Side-chain swaps in a nanobody against PqqD

The surface that this nanobody covers on Streptomyces coenzyme PQQ synthesis protein D (PqqD) has three parts: a strand with an exposed backbone edge, a hydrophobic patch among the neighbouring helices with acidic residues at its rim, and a largely polar loop. The binder's third complementarity-determining loop, CDR3, lies along the strand and covers the patch, while CDR1 meets the rim and CDR2 meets the polar loop.

Target sequence: MNLELPGHVSVTHTDDGGVLLDESTGEYWEINQSGAAVLRMLLEGASEQEAAQALIADLRPGEISPEGAVADIRELLAQLRAAELVVTS

Starting binder: QVQLVESGGGLVQAGGSLRLSCAASGFTSDRYIMAWFRRAPGKEREFVAAINWRDGSTYYTDSVKGRFTISRDHAKNTVSLQMNSLRPEDTAVYYCARRRILGFSPAGEPSDYWGQGTRVTVSA

Predicted structure:
Amino acid sequence: MNLELPGHVSVTHTDDGGVLLDESTGEYWEINQSGAAVLRMLLEGASEQEAAQALIADLRPGEISPEGAVADIRELLAQLRAAELVVTS
Amino acid sequence: QVQLVESGGGLVQAGGSLRLSCAASGFTSDRYIMAWFRRAPGKEREFVAAINWRDGSTYYTDSVKGRFTISRDHAKNTVSLQMNSLRPEDTAVYYCARRRILGFSPAGEPSDYWGQGTRVTVSA
């Protein structure tokens, strides 16, 4: 997918995940380590399925199904879009 | 906005059974994991069991497999822990927790929520 950060949005990585800052408003959001890893993969051009596979590999067995992982990634994207922190081209 | 309230703790004899309950409130998506942790006196908090709220898949620490069962009730917004064949080593304060696998929230909102805990004492 063609996911991008708008020019006014920055990401700072932390040990616990990351911070997304909207530089135009001064508002910021926290993202956990798994969310930040997924976001990074998608920004680098990975598919939702590729990101879901990586997520499942990092979790305990049974914590999430393959279908659940894709659904969670889509929900994360919907939340990021609603906050105007990402765009698709 | 999410509140977690545990109940069902108490004193029970070894070999006995106890059922813990955790009531969740607040507006939430269905994309989270409910878990039980416990803290024994003088020890660090340890993981006990988890259930994926949406698909119902479960995971248990080895020491409780076959004895404890985690379950959820969508209609009541509760998660339960059925504890059978209790041992003195199961004595602890049990905490309900809610966490998101892919956490994203406005700054200042916690990504994980914890209840206050319910005490379980298993006498020899």

Residues are numbered sequentially along each chain, without an antibody numbering scheme. All structures here are computer models, and every effect on binding is predicted from them rather than measured. Each mutant is built on the best design so far, called the template, and is compared with it.

The first mutant combines Arg99Glu, Ile101Asn and Ala107Asn in CDR3. In the template, Arg99 forms a salt bridge with target Glu63, Ile101 rests against target Leu55, Leu59 and Ile64, and Ala107 pairs its backbone with that of target Tyr28. Predicted affinity is lower. Glu99 finds target Arg60 but sits near the like charge of Glu63. Asn101 hydrogen-bonds to target Asp72 and keeps only Leu59 of its hydrophobic partners, while Asn107 preserves the backbone pairing. Repulsion and lost packing probably outweigh the new polar contacts.

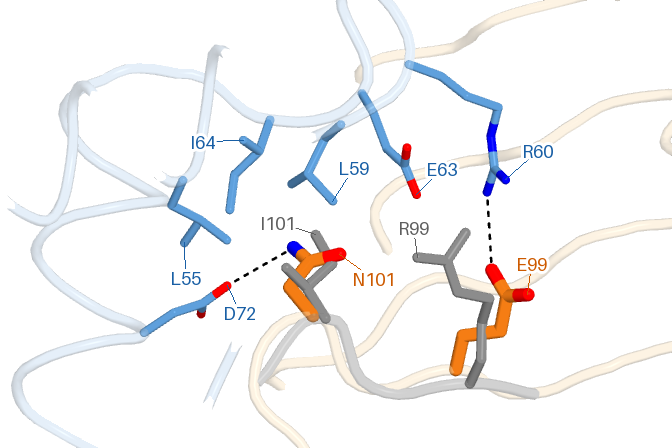
Ile101Asn and Arg99Glu near target Leu59, Arg60, Glu63 and Asp72, with old side chains in gray, new ones in orange and target residues in blue. The close-ups each come from a single predicted structure, whose polar contacts are dashed; the description keeps to bonds found in a majority of the models.

Arg100His and Gly103Tyr alter two residues whose backbones hydrogen-bond to target Asn32. This mutant comes out behind in the prediction. Tyr103 keeps its backbone bonds and leans on Asn32, but His100 only grazes that residue. The lost bond may be the cost, although the two swaps cannot be separated.

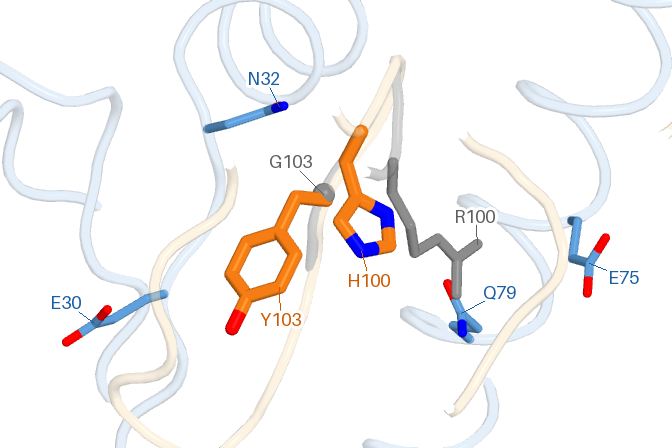
Gly103Tyr and Arg100His with target Glu30, Asn32, Glu75 and Gln79.

Next come Arg100Lys, Phe104Met and Pro106Met. Arg100 bonds to target Asn32, Pro106 touches target Trp29, and Phe104 nestles among target Trp29, Ile31, Leu76, Gln79, Leu80 and Leu85. Together the swaps are predicted to destabilize the complex. Lys100 and Met106 keep the old contacts, whereas Met104 loses Ile31 and Leu76. A flexible methionine probably fills this pocket less well than a broad aromatic ring.

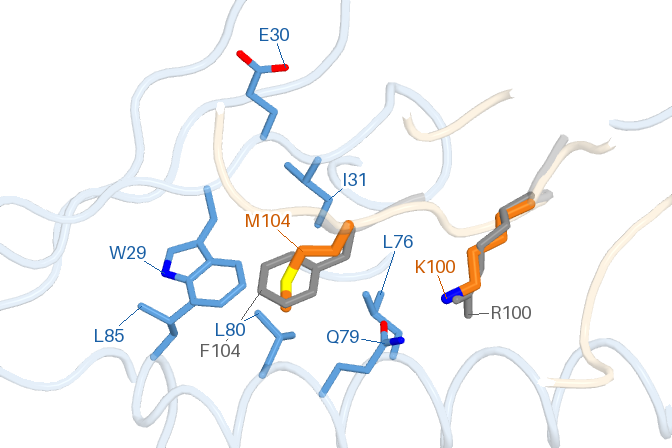
Phe104Met and Arg100Lys with target Trp29, Ile31, Leu76, Leu80 and Leu85.

Arg31Gly in CDR1 is paired with Arg54Ser in CDR2. Arg31 lies against target Ala71 and Glu75 and forms a salt bridge with Asp72, while Arg54 merely brushes Ala71. The pair is predicted to be harmful. Gly31 scarcely reaches Asp72, and Ser54 has no lasting partner. Removing a long, positive side chain from the acidic rim is the likely cause.

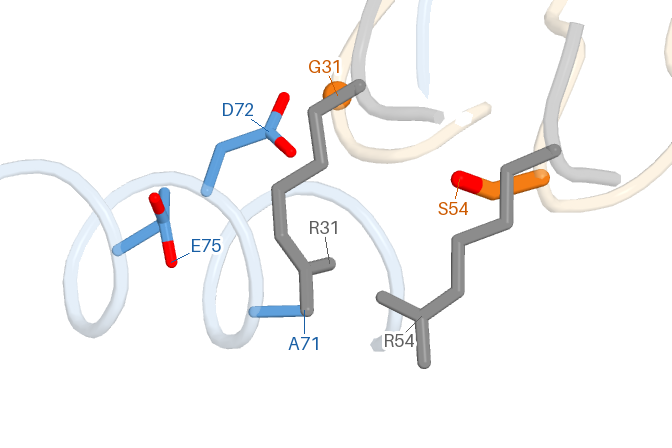
Arg31Gly and Arg54Ser beside target Ala71, Asp72 and Glu75.

Arg54Trp and Gly103His replace the arginine near target Ala71 and the glycine bonded to target Asn32. The combination is predicted to be harmless, ranking about level with the template, which is retained. Trp54 lies on target Glu67 and Gly68, and His103 adds packing against Asn32, but binder Leu102 loses touch with target Gly35 and Val38. The gains and losses may cancel.

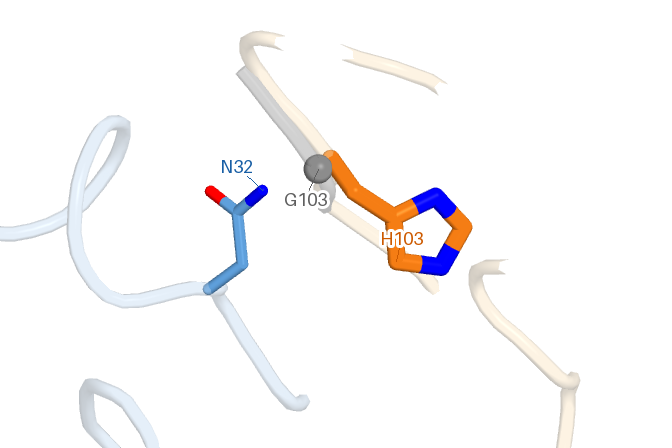
Gly103His beside target Asn32.

Gly103Gln and Phe104Asn change the same glycine at target Asn32 and the ring in the neighbouring pocket. Predicted affinity is far lower. The model cannot place this binder reliably, so no new contacts can be described. A small polar amide would be a poor substitute for phenylalanine among the target's leucines, though Gln103 may also contribute.

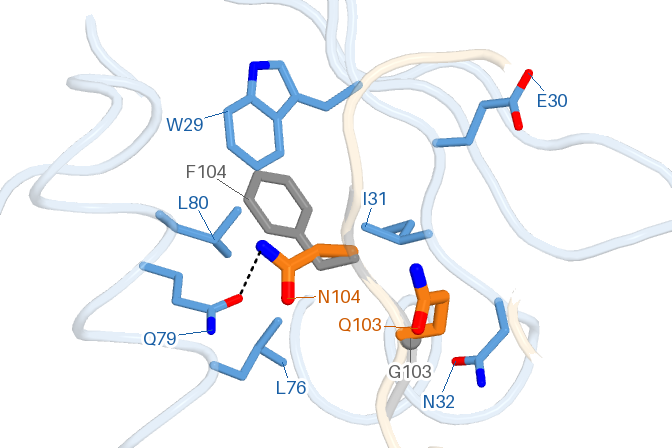
Phe104Asn and Gly103Gln with target Trp29, Ile31, Asn32, Leu76 and Leu80.

Asp55Glu and Ser57Asn both lie in CDR2. Asp55 hydrogen-bonds to target Ser65, and Ser57 makes only glancing contact with target Gly62 and Glu63. The mutant comes out ahead in the prediction and becomes the template. Glu55 bonds to both the side chain and backbone of Ser65 and lies against target Ile64, while Asn57 bonds to the backbone of Gly62. Both new side chains are longer, which probably helps them reach the loop. Binder Arg31 also gains a salt bridge with target Glu75.

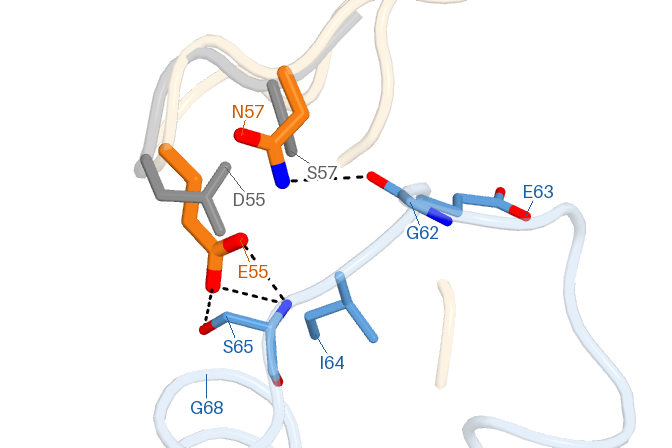
Asp55Glu and Ser57Asn along target Gly62, Glu63, Ile64 and Ser65.

Ile101Thr and Leu102Glu fall on the hydrophobic patch, where Ile101 touches target Leu55, Leu59 and Ile64, and Leu102 touches target Ser34, Leu55, Asp72, Ile73 and Leu76. These swaps are predicted to destabilize the complex severely, and no dependable binding geometry emerges. Burying a carboxylate near Asp72 should be costly, and threonine offers less nonpolar surface than isoleucine.

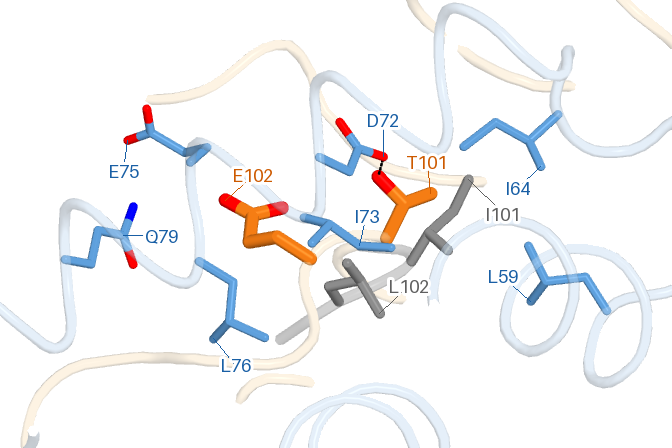
Leu102Glu and Ile101Thr with target Leu59, Ile64, Asp72, Ile73 and Leu76.

Another mutant carries Glu55Gly and Ile101Val. Glu55 engages target Ile64 and Ser65, and Ile101 occupies the patch next to them. The prediction puts this design far behind. Val101 keeps the same partners as isoleucine, but Gly55 makes no steady contact, and binder Asn52 and Asn57 lose their bonds to the target loop's backbone. This suggests that Glu55 helps hold CDR2 in place, although a cost from the smaller valine cannot be excluded.

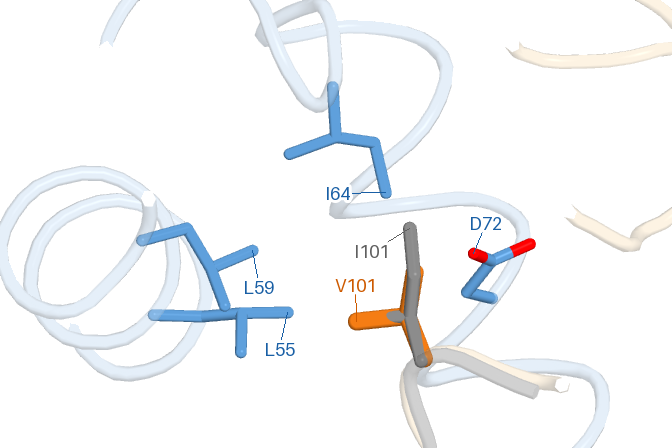
Ile101Val among target Leu55, Leu59, Ile64 and Asp72.

Arg31Ser, Glu55Asp and Ala107Pro span all three CDRs. Arg31 pairs with target Asp72 and Glu75, Glu55 engages target Ile64 and Ser65, and Ala107 bonds to the backbone of target Tyr28. Predicted affinity falls. Ser31 offers Asp72 a hydrogen bond in place of the salt bridges, and Asp55 still bonds to Ser65 but loses its packing. Pro107, which has no backbone amide hydrogen, touches Tyr28 without bonding to it. Each loss may contribute, despite a new salt bridge from binder Arg54 to Asp72.

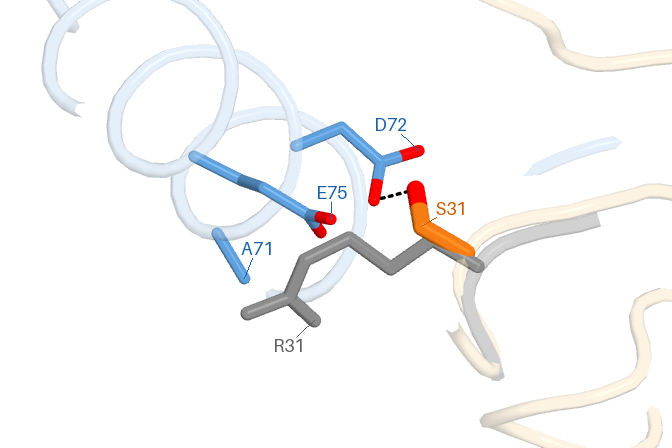
Arg31Ser beside target Ala71, Asp72 and Glu75.

Arg31Lys, Glu55Ile and Ile101Leu replace the residues that meet the acidic rim, target Ser65 and the hydrophobic patch, respectively. The set is predicted to be very harmful. With no trustworthy model of the complex, contacts cannot explain the result. Isoleucine cannot make glutamate's side-chain hydrogen bonds, and even the two conservative swaps alter shape.

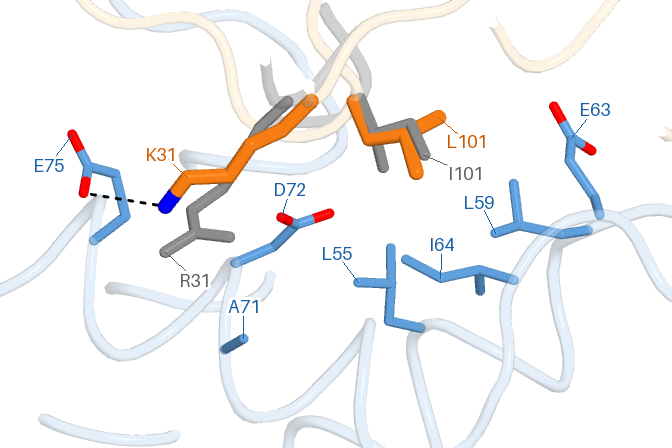
Ile101Leu and Arg31Lys with target Leu55, Leu59, Ile64, Asp72 and Glu75.

Tyr59Gln in CDR2 accompanies Arg100Lys in CDR3. Tyr59 rests on target Arg60, and the backbone of Arg100 bonds to target Asn32. Predicted affinity is higher, so both swaps enter the template. Gln59 stays against Arg60 and adds hydrogen bonds to the backbone of target Pro61 and Gly62, while Lys100 keeps the bond to Asn32. The new contacts point to glutamine as the likelier source of the gain, but neither swap is tested alone.

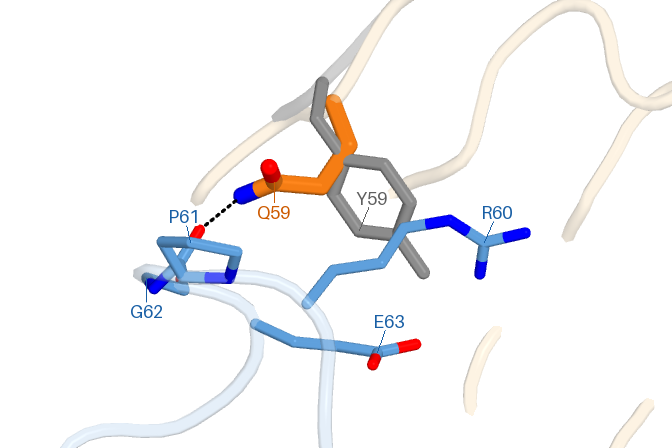
Tyr59Gln with target Arg60, Pro61, Gly62 and Glu63.

Lys100Pro and Gly103Asn again change two residues whose backbones hold target Asn32. The mutant comes out behind in the prediction. Asn103 retains its bonds and adds packing, but Pro100 hardly meets Asn32, and binder Phe104 loses target Ile31 while gaining Ala83. Proline's constrained backbone may shift the way CDR3 sits on the strand.

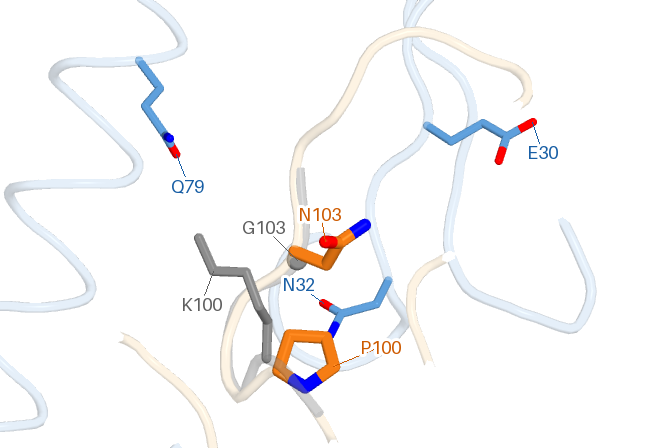
Gly103Asn and Lys100Pro with target Glu30, Asn32 and Gln79.

In the mutant with Asn52Leu and Gly103Val, the outgoing asparagine bonds to the backbone of target Glu63 and the glycine to target Asn32. Predicted affinity drops sharply, and the binder's placement is too uncertain to interpret. Leucine lacks asparagine's hydrogen-bonding amide, and valine, branched close to the backbone, may fit poorly beside Asn32. Either could be responsible.

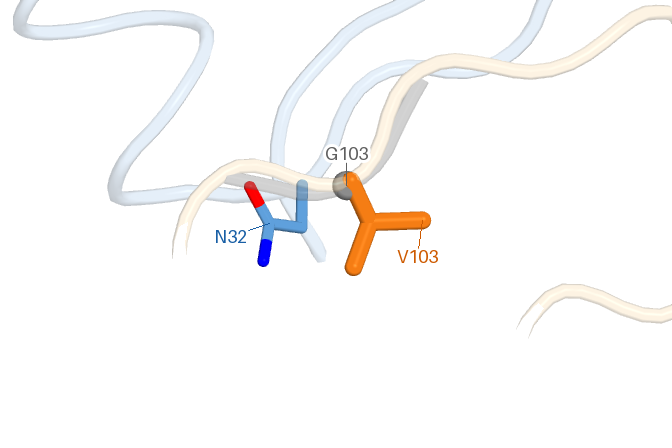
Gly103Val beside target Asn32.

Arg31Met, Gln59Leu and Gly103Asn are tried together. Arg31 forms salt bridges with target Asp72 and Glu75, Gln59 bonds to target Pro61 and Gly62, and Gly103 to target Asn32. The swaps are predicted to destabilize the complex greatly. Met31 and Leu59 still touch the target but lose those polar interactions. Asn103 keeps its bonds to Asn32, although binder Lys100 loses its own. Nonpolar packing appears to be a poor replacement for charge pairing and hydrogen bonds at the rim and loop.

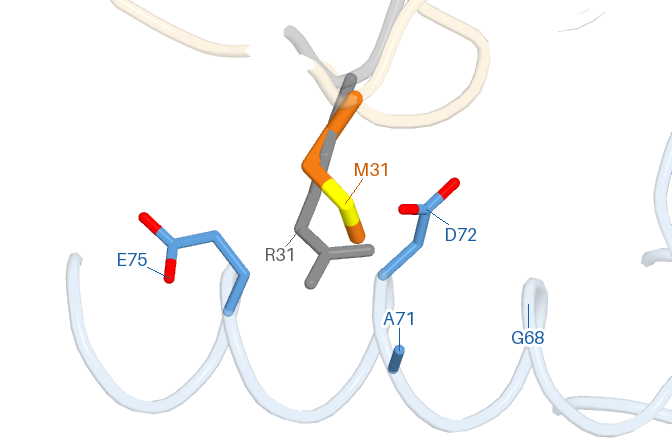
Arg31Met with target Gly68, Ala71, Asp72 and Glu75.

Gly103Asn also appears with Ser105His and Gly108Ser. Gly103 and Ser105 pair with the backbones of target Asn32 and Glu30, respectively, and Gly108 just brushes Glu30. This combination is predicted to be helpful, and it becomes the template. Asn103 and His105 preserve the backbone pairing and lay their side chains against the same partners, while Ser108 has no persistent contact. Elsewhere, binder Ser29 gains a bond to target Glu75 as Arg31 loses its salt bridge there, and binder Asn52 releases target Glu63. Extra packing along the strand may explain the gain, but Asn103 also occurs in two mutants that fall behind and cannot take the credit alone.

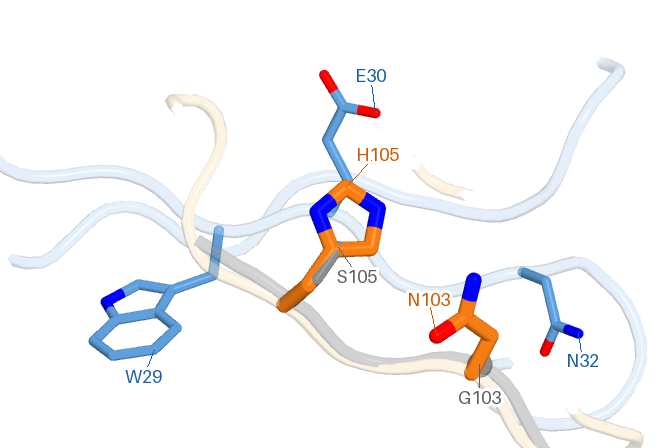
Gly103Asn and Ser105His along target Trp29, Glu30 and Asn32.

This template is the best design of the series. It carries Asp55Glu, Ser57Asn, Tyr59Gln, Arg100Lys, Gly103Asn, Ser105His and Gly108Ser, comes out far ahead of the starting binder in the prediction, and has a confidently modelled interface.

Final binder: QVQLVESGGGLVQAGGSLRLSCAASGFTSDRYIMAWFRRAPGKEREFVAAINWREGNTQYTDSVKGRFTISRDHAKNTVSLQMNSLRPEDTAVYYCARRKILNFHPASEPSDYWGQGTRVTVSA

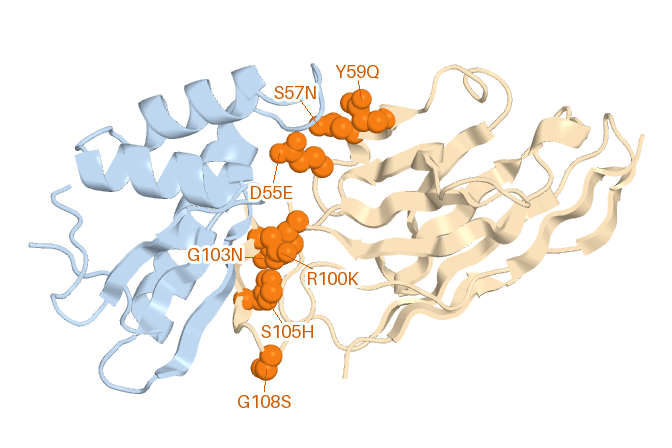
The whole final complex, with the target in pale blue, the binder in pale orange and side chains that differ from the start as orange spheres.

Against this target, the predictions favor a hydrophobic centre in CDR3: binder Ile101 and Leu102 on the patch around target Leu55, and aromatic Phe104 in the pocket lined by target Trp29, Ile31 and Leu76. They also favor backbone hydrogen bonds from binder positions 100, 101, 103, 105 and 107 to target Asn32, Glu30 and Tyr28. Asparagine at 103 and histidine at 105 can add packing while leaving those bonds intact.

Around that centre, the predictions favor polar side chains with enough reach: arginine at binder position 31 facing target Asp72 and Glu75, and glutamate at 55, asparagine at 57 and glutamine at 59 bonding to the target loop from Pro61 to Ser65. Because every mutant combines swaps, the cautions are inferences. The predictions argue against polar or charged residues at binder positions 101, 102 and 104, proline at 100 or 107, and swaps that strip the charge from position 31 or the hydrogen-bonding groups from the side of CDR2 that faces the target loop.